# Fitting a helical minibinder to a DUF424 family protein

The target, a DUF424 family protein from a Candidatus Woesearchaeota archaeon, poses a problem of mixed chemistry. Its site has hydrophobic and aromatic side chains interspersed with histidines, serines and charges of both signs. A binder has to cover the greasy parts without stripping water from polar groups and leaving them unpaired.

Target sequence: MIVKEHRHPDGKIVLAVCDSDLVGKKFEEGDKQLNLASSFYKGSEQEDLTVGDMMRNSDSVSIVGPKAIQLGLNEGIIEQESILTIAGIPYATTPLEKDI

Starting minibinder, 93 residues: LKKLAKKIEKLFKFAIKGMDPEVRKKILKKAKKFAKKLAKEKDVSKMFKEAKKFKKLLQKNFPKEWDDPKVADRLDFLFQVIFLMIVKLEKSQ

The predicted pose of the binder on its target:
């Protein structure tokens, strides 16, 4: 999987996770867009175990693709109900802040 | 929908941290107006169109900020979250 760690100015970490075969592509469905050609997903290849550790250590994750989504489910980072699709591509994003 | 507008304002405040203070003020003013407009919208399709328009507006009015990769990545993530929130509302209808 391709992963990129984004550190925000307040110290929060957002992890971009995308299936390697989807990185660099764009998908549209009506008015909806999924742009995986953005530099946001332009990270480095990592093994599933490493990606799982990175997900658990991040404040928020943006997860795109069937393989990445399955890993997010297996790690308990996302729930099935949180998964959305655009043009048949599953993706999910967790909140940036904890519930109070 | 009040919850949606509040979340959008919070997202913009985080995304624009570290920018020039005058640029941050201009973006936040536009973002508050956008969030209020989006929260009043009943048609999910129009919500998507409004979000796309606002992204294009920011790219046009603040092109130098979008040329900075760190800033561009934060703003791209921000709009991804906004689009997901709108898709979630569509599914709940």
């Amino acid at each position: 999987m391709i992963v990129k760690e984004h550190r925000h100015p307040d110290g929060k970490i957002v992890l971009a996770v995308c299936d390697s075969d989807l990185v660099g592509k764009k998908f549209e469905e009506g008015d909806k867009q999924l742009n995986l050609a953005s530099s946001f997903y332009k990270g480095s290849e990592q093994e599933d175990l490493t990606v799982g550790d990175m997900m658990r250590n991040s404040d928020s994750v943006s997860i795109v693709g069937p393989k990445a989504i399955q890993l997010g489910l297996n790690e308990g980072i996302i729930e099935q109900e949180s998964i959305l699709t655009i043009a048949g591509i599953p993706y999910a994003t967790t909140p940036l802040e904890k519930d109070i | 929908l009040k919850k949606l507008a509040k979340k959008i304002e919070k997202l913009f405040k985080f995304a624009i941290k570290g920018m020039d203070p005058e640029v941050r003020k201009k973006i936040l003013k536009k973002a508050k107006k956008f969030a209020k407009k989006l929260a009043k919208e009943k048609d999910v399709s129009k919500m998507f169109k409004e979000a796309k328009k606002f992204k294009k507006l920011l790219q046009k009015n603040f092109p130098k900020e979008w040329d900075d990769p760190k800033v561009a990545d934060r703003l791209d993530f921000l709009f991804q979250v906004i689009f997901l929130m709108i898709v979630k509302l569509e599914k709940s209808q």

All structures and outcomes here come from computational prediction, so real binding may differ. Each mutant is compared with the working design, meaning the best one so far. Residues belong to the binder unless marked as the target's.

## Helix 5 across the target's strands

The Phe77Met/Leu84Ser mutant is predicted to bind worse than the starting design. In that design, Phe77 rests among target Val14, Phe40, Ser62, Thr93 and Leu96, while binder Leu84 meets the target's own Leu84, Tyr91 and Thr93. The mutant cannot be placed reliably. Lost hydrophobic coverage is a plausible cause, though the two edits cannot be separated here.

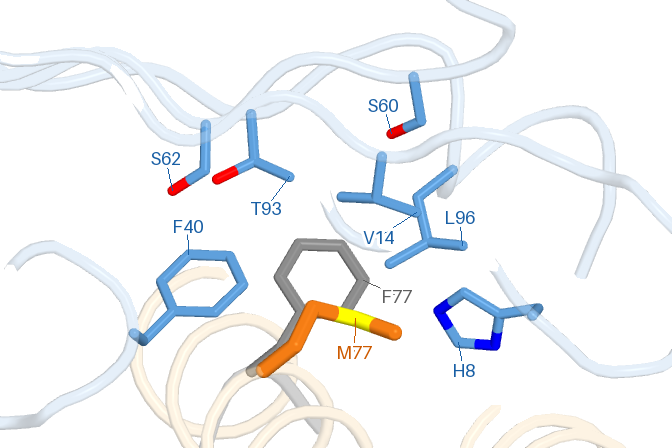
Phe77Met near target Val14, Phe40 and Leu96, with the old side chain gray, the new one orange and target residues blue. In every panel, a dashed line is a polar contact in that particular model; the text follows the consensus of the predictions, so the two can differ.

For Arg74Phe/Val81Ser, the computed result is a gain in binding. Arg74 lies against target His8 and Pro9, whereas Phe74 reaches target His6, Arg7, His8 and Val14. A flat ring probably suits this histidine-lined surface better than a flexible cation. Nearby, Phe14 gains a backbone hydrogen bond to target His8 and contact with target Val14. Position 81 only grazes target Thr93 either way. Both edits enter the working design.

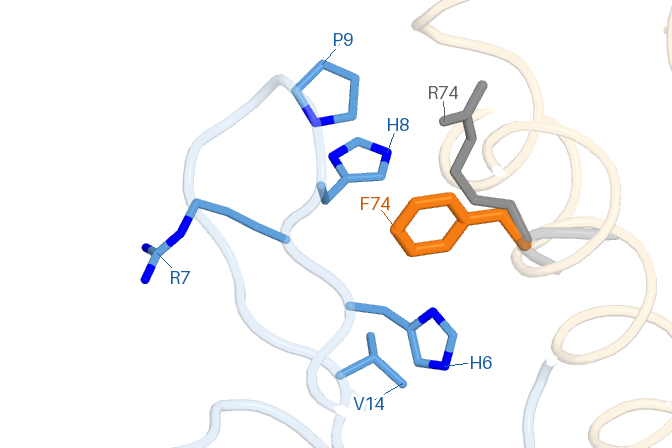
Arg74Phe beside target His6, Arg7, His8, Pro9 and Val14.

Predicted affinity for Pro69Glu/Gln80Leu is badly compromised. Pro69 has no consistent target contact, Gln80 only skims target Gln33, Leu34 and Asn35 in the working design, and the mutant has no dependable bound structure. The contacts do not explain this loss.

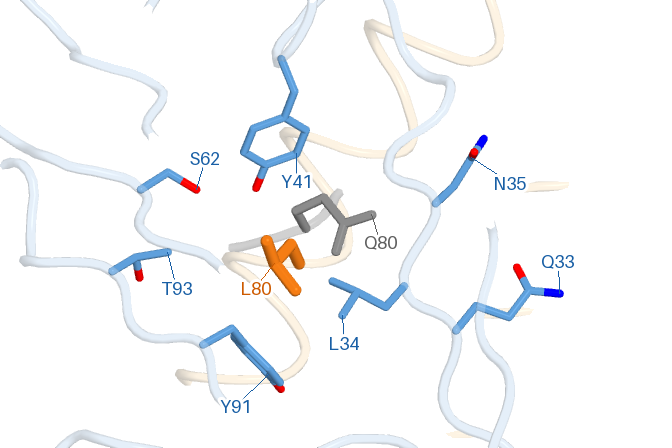
Gln80Leu with target Gln33, Leu34, Asn35 and Tyr41.

## Around the target's Ser39–Tyr41 helix

With Phe14Lys/Phe48Asp/Asp73Arg/Asp76Tyr, modelled binding drops sharply. In the working design, Asp73 forms a salt bridge with target Lys4 and hydrogen bonds to target Ser39 and the Phe40 backbone, while Asp76 bonds to target Ser38. Phe14 covers target His8, Lys12, Val14 and Leu96, and Phe48 leans on target Asp31 and Lys32. No convincing complex emerges. Arginine near target Lys4 and aspartate near target Asp31 could both be repelled, but any of the edits may contribute.

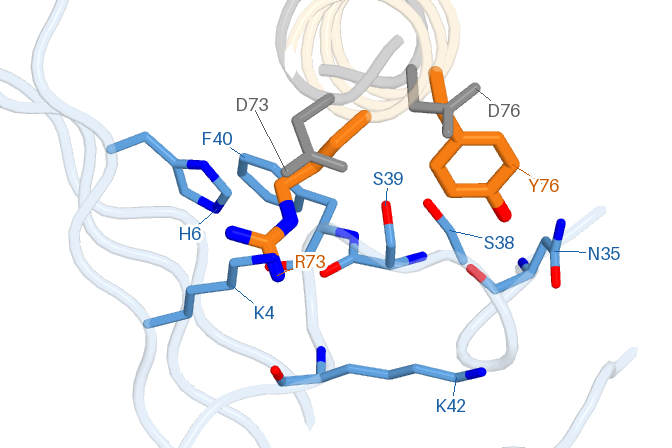
Asp73Arg and Asp76Tyr, overlaid on the earlier design's pose, near target Lys4, Ser38, Ser39 and Phe40.

The Lys6Arg/Asp76Glu/Gln80Leu/Lys88Arg mutant is expected to bind better. Leu80 settles against target Tyr41, plausibly giving that ring a more suitable nonpolar neighbour. Glu76 touches target Ser38 without the former hydrogen bond, Arg88 makes fuller contact with target Leu84, and Arg6 has no steady partner. Asp73 also picks up a hydrogen bond to target His6. All four edits are carried forward. Since Gln80Leu is acceptable here, its earlier loss may reflect Pro69Glu or the different company it keeps.

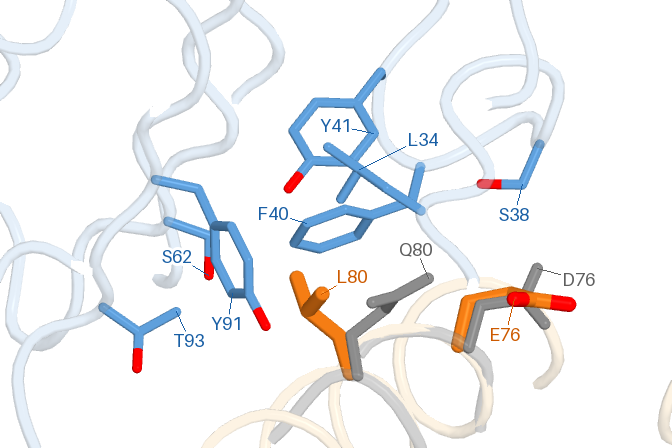
Gln80Leu and Asp76Glu near target Ser38, Phe40 and Tyr41.

For Asp73Ser/Glu76Lys, the prediction is a large loss against the working design. Serine cannot reproduce the salt bridge from Asp73 to target Lys4, and lysine reverses the charge beside target Ser38. The mutant's placement is uncertain, so a preference for acidic side chains here is an inference.

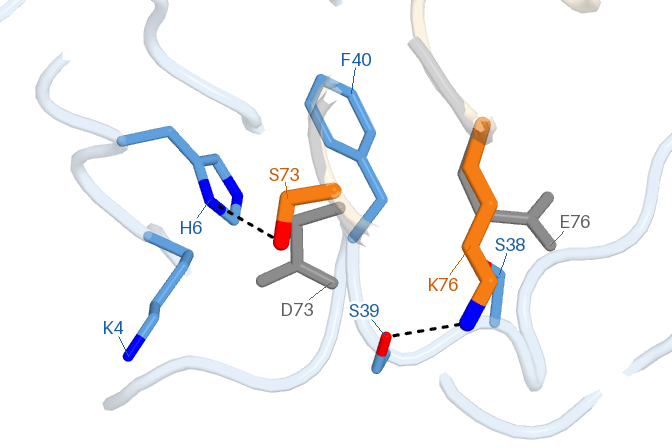
Asp73Ser and Glu76Lys with target Lys4, His6, Ser38, Ser39 and Phe40.

## The C-terminal half of helix 5

Computed affinity for Glu90Pro/Lys91Arg is severely weakened. Glu90 normally pairs with target Lys32, while Lys91 just brushes target Leu84. The mutant finds no reliable binding position. Proline removes the charge and lacks the backbone NH that a helix uses, so it may also distort this end.

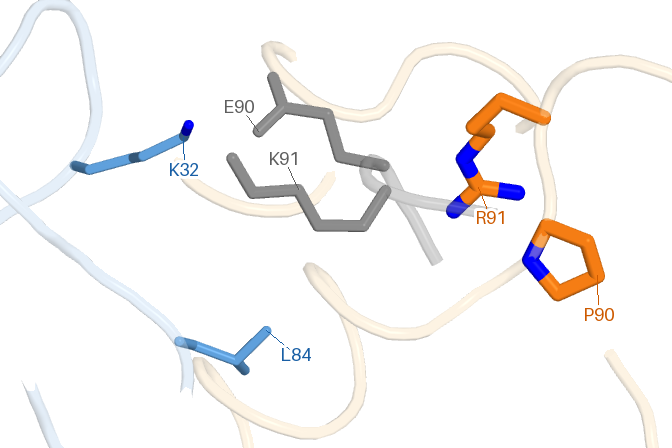
Glu90Pro and Lys91Arg, overlaid on the earlier design's pose, near target Lys32 and Leu84.

With Val87Ile/Lys91Arg, modelled binding holds about steady. Ile87 keeps valine's contact with target Leu84 and adds target Ile86, while Arg91 hydrogen bonds to the backbone of target Glu81 and Ile83. Extra contacts evidently need not improve a design, and neither edit is kept. The tolerance of Arg91 here points toward proline as the previous mutant's problem.

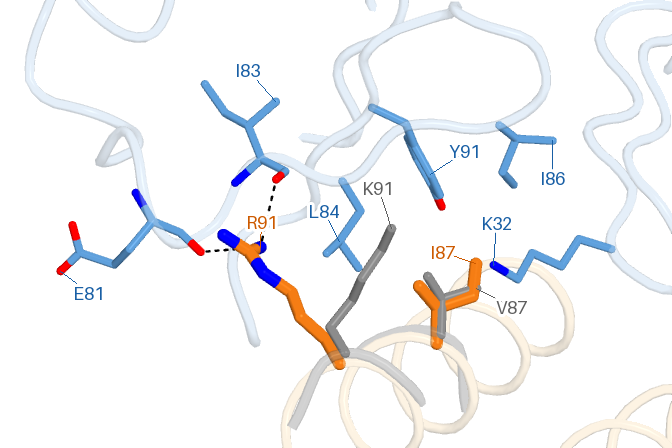
Val87Ile and Lys91Arg beside target Glu81, Ile83, Leu84 and Ile86.

The Phe83Gln/Leu84Ser/Val87Gly mutant is predicted to bind far better. Phe83 has no stable target partner, but Gln83 lies along target Lys32 and hydrogen bonds to the backbone of target Gln33. Ser84 and Gly87 give up most of the hydrophobic contact around target Leu84. Elsewhere, Lys52 gains a salt bridge to target Asp31 and Glu76 reaches target Phe40.

The amide may satisfy an exposed strand backbone while the smaller residues let the helix seat differently, though no edit is isolated. All three join the working design, including Leu84Ser, which was part of a losing pair with Phe77Met.

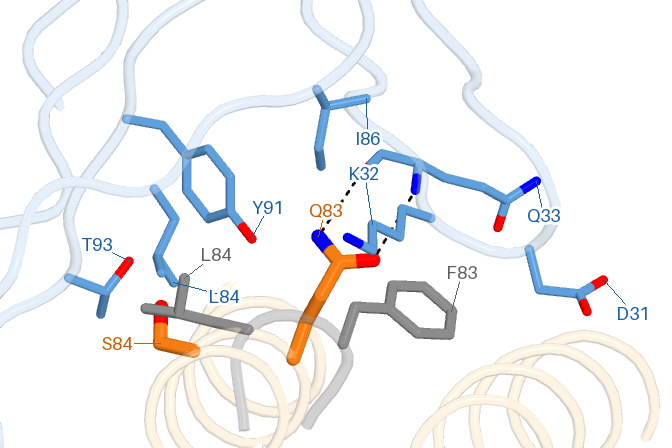
Phe83Gln and Leu84Ser with target Lys32, Gln33, Leu84, Tyr91 and Thr93.

## Position 73 and the flanking helices

For Lys10His/Lys52Thr/Asp73Thr/Phe77Gln, the computed result is a large loss. Positions 10, 52 and 73 lose their salt bridges to target Glu97, Asp31 and Lys4, respectively, although Thr73 still bonds to target Ser39. Gln77 retains target Phe40 but lets go of target Val14, Ser60 and Leu96. Both charge pairing and nonpolar coverage probably suffer.

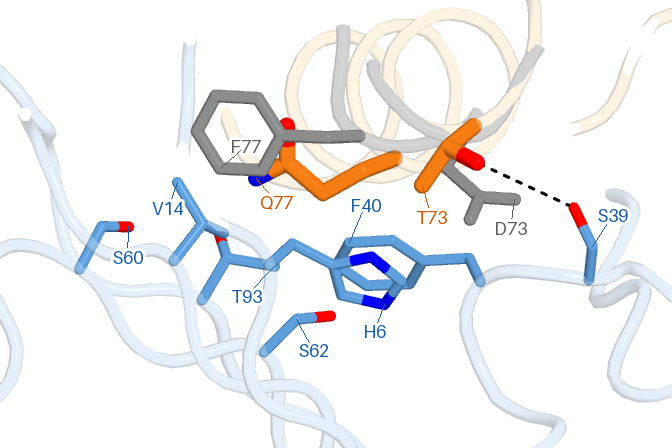
Asp73Thr and Phe77Gln near target His6, Val14, Ser39 and Phe40.

Expected affinity for Asp73Tyr/Glu76Asp/Phe77Met is much reduced. Tyr73 still touches target His6, Ser39 and Phe40, but without aspartate's hydrogen bonds or salt bridge. Met77 holds only target Phe40, and Leu80 shifts off target Phe40 and Tyr41. Asp76 recovers its bond to target Ser38, apparently too little to compensate. Both mutants containing Met77 lose, suggesting that ring shape matters there as well as hydrophobicity.

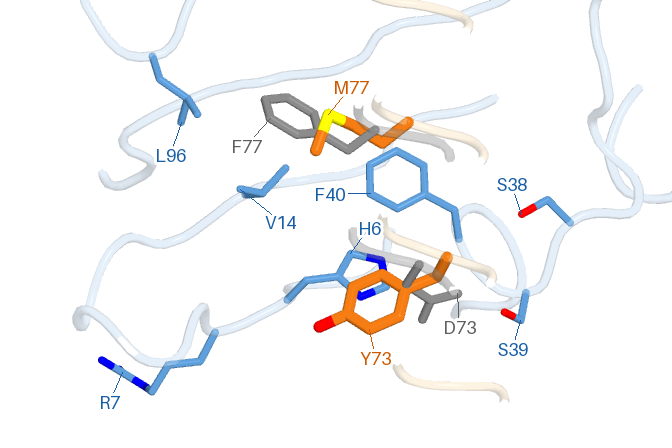
Asp73Tyr and Phe77Met with target His6, Val14, Ser39, Phe40 and Leu96.

With Phe14Arg/Lys17Arg/Asp73Ile, predicted binding falls. Arg14 trades the ring's contacts with target Lys12, Val14 and Leu96 for salt bridges to target Asp10 and Glu97, and position 17 moves from target His8 to Asp10. Ile73 occupies aspartate's place without its polar bonds. The new ion pairs, which must compete with water, seemingly fail to repay these losses.

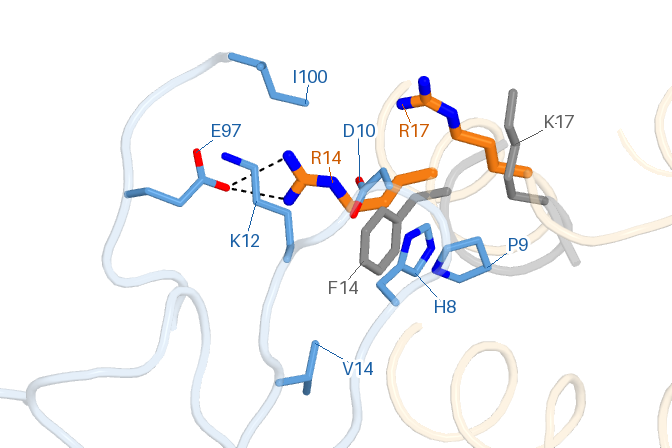
Phe14Arg and Lys17Arg near target His8, Asp10, Val14 and Glu97.

The Lys49Arg/Asp73Gly mutant is computed to bind worse. Arg49 adds a salt bridge to the existing contact with target Asp31, whereas Gly73 loses the whole polar network and scarcely reaches the target. Glycine is the likelier culprit, and its flexibility may also loosen the helix.

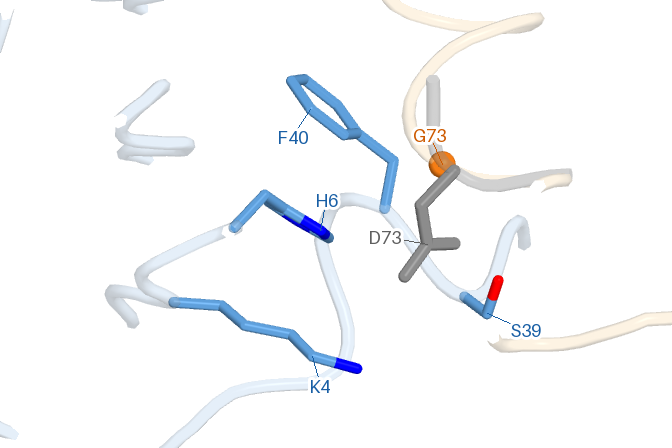
Asp73Gly with target Lys4, His6, Ser39 and Phe40.

## The loop after helix 1, helix 3 and the central face

For Gly18Leu/Lys55Arg, the prediction is a gain over the working design. Neither original residue contacts the target consistently. Leu18 now rests on target Pro9, while Arg55 only brushes target Gln33. Elsewhere, Arg88 gains a hydrogen bond to the backbone of target Thr93. Covering proline's nonpolar ring is a reasonable explanation, and both edits are kept.

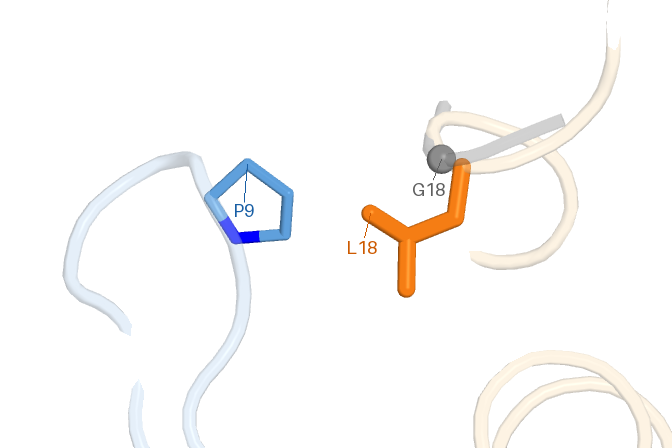
Gly18Leu beside target Pro9.

Modelled affinity for Phe48Leu/Phe77Asp/Leu80Ala is heavily compromised. In the working design, Phe48 meets target Lys32, Phe77 covers the patch around target Val14, Phe40 and Leu96, and Leu80 spans target Phe40 and Tyr41. The mutant yields no trustworthy complex. Placing a carboxylate on that greasy patch while shortening its neighbour would likely be costly.

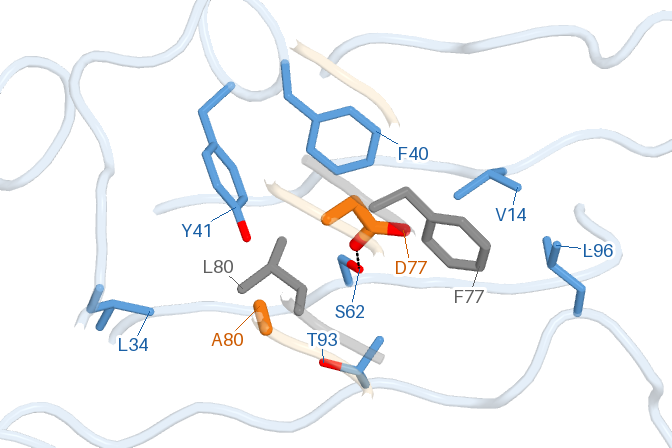
Phe77Asp and Leu80Ala near target Val14, Phe40, Tyr41 and Leu96.

With Leu18Gly/Lys52Arg/Asn61Lys/Glu76Gln, binding is predicted to drop. Gly18 gives up target Pro9. Arg52 preserves the salt bridge to target Asp31, Gln76 stays against target Ser38 and Phe40, and position 61 has no steady contact either way. This supports a role for Leu18, although the other edits, including the lost charge at 76, could also matter.

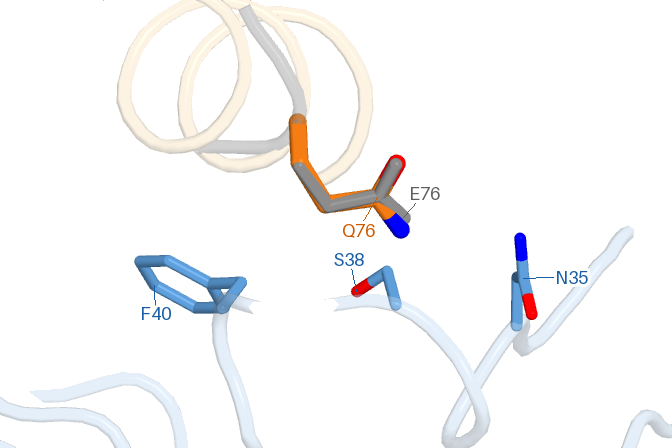
Glu76Gln with target Asn35, Ser38 and Phe40.

## The whole interface

The best design overall is the one reached with Gly18Leu/Lys55Arg, and it is predicted to bind far better than the start. It also carries Arg74Phe/Val81Ser, Lys6Arg/Asp76Glu/Gln80Leu/Lys88Arg and Phe83Gln/Leu84Ser/Val87Gly.

Final sequence: LKKLARKIEKLFKFAIKLMDPEVRKKILKKAKKFAKKLAKEKDVSKMFKEAKKFRKLLQKNFPKEWDDPKVADFLEFLFLSIQSMIGRLEKSQ

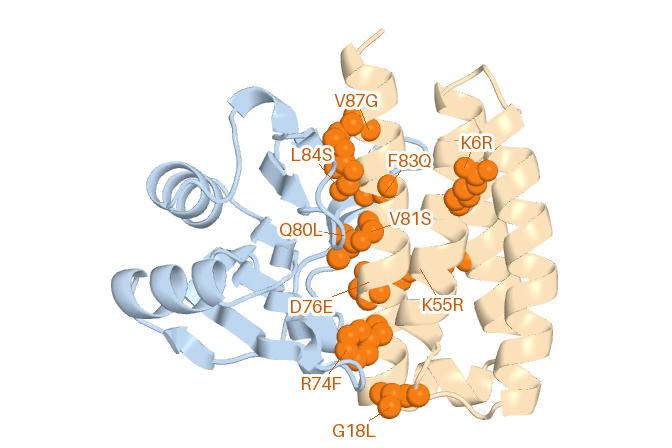
The final complex, with the target pale blue, the binder pale orange and side chains that differ from the start as orange spheres.

The predictions favor a polar anchor beside a nonpolar centre. Asp73 is the apparent anchor, engaging target Lys4, His6, Ser39 and the Phe40 backbone. Every mutant replacing it loses, though each carries other edits too. Around it, the favored side chains are aromatic at 14, 74 and 77, surrounding target Val14, with leucine at 80 for target Phe40 and Tyr41 and at 18 for target Pro9.

Farther along helix 5, the preferred combination is a hydrogen-bonding amide at 83 with small residues at 84 and 87. At the rim, the best design matches charges: Lys7, Lys10 and Lys52 meet target Asp99, Glu97 and Asp31, and Glu90 meets target Lys32.

The predictions argue against removing the carboxylate at 73, replacing the rings at 14 and 77 with flexible or charged side chains, putting a positive charge at 76, or placing proline at 90. They favor keeping the anchor and its hydrophobic neighbours intact over trading them for extra salt bridges at the edge.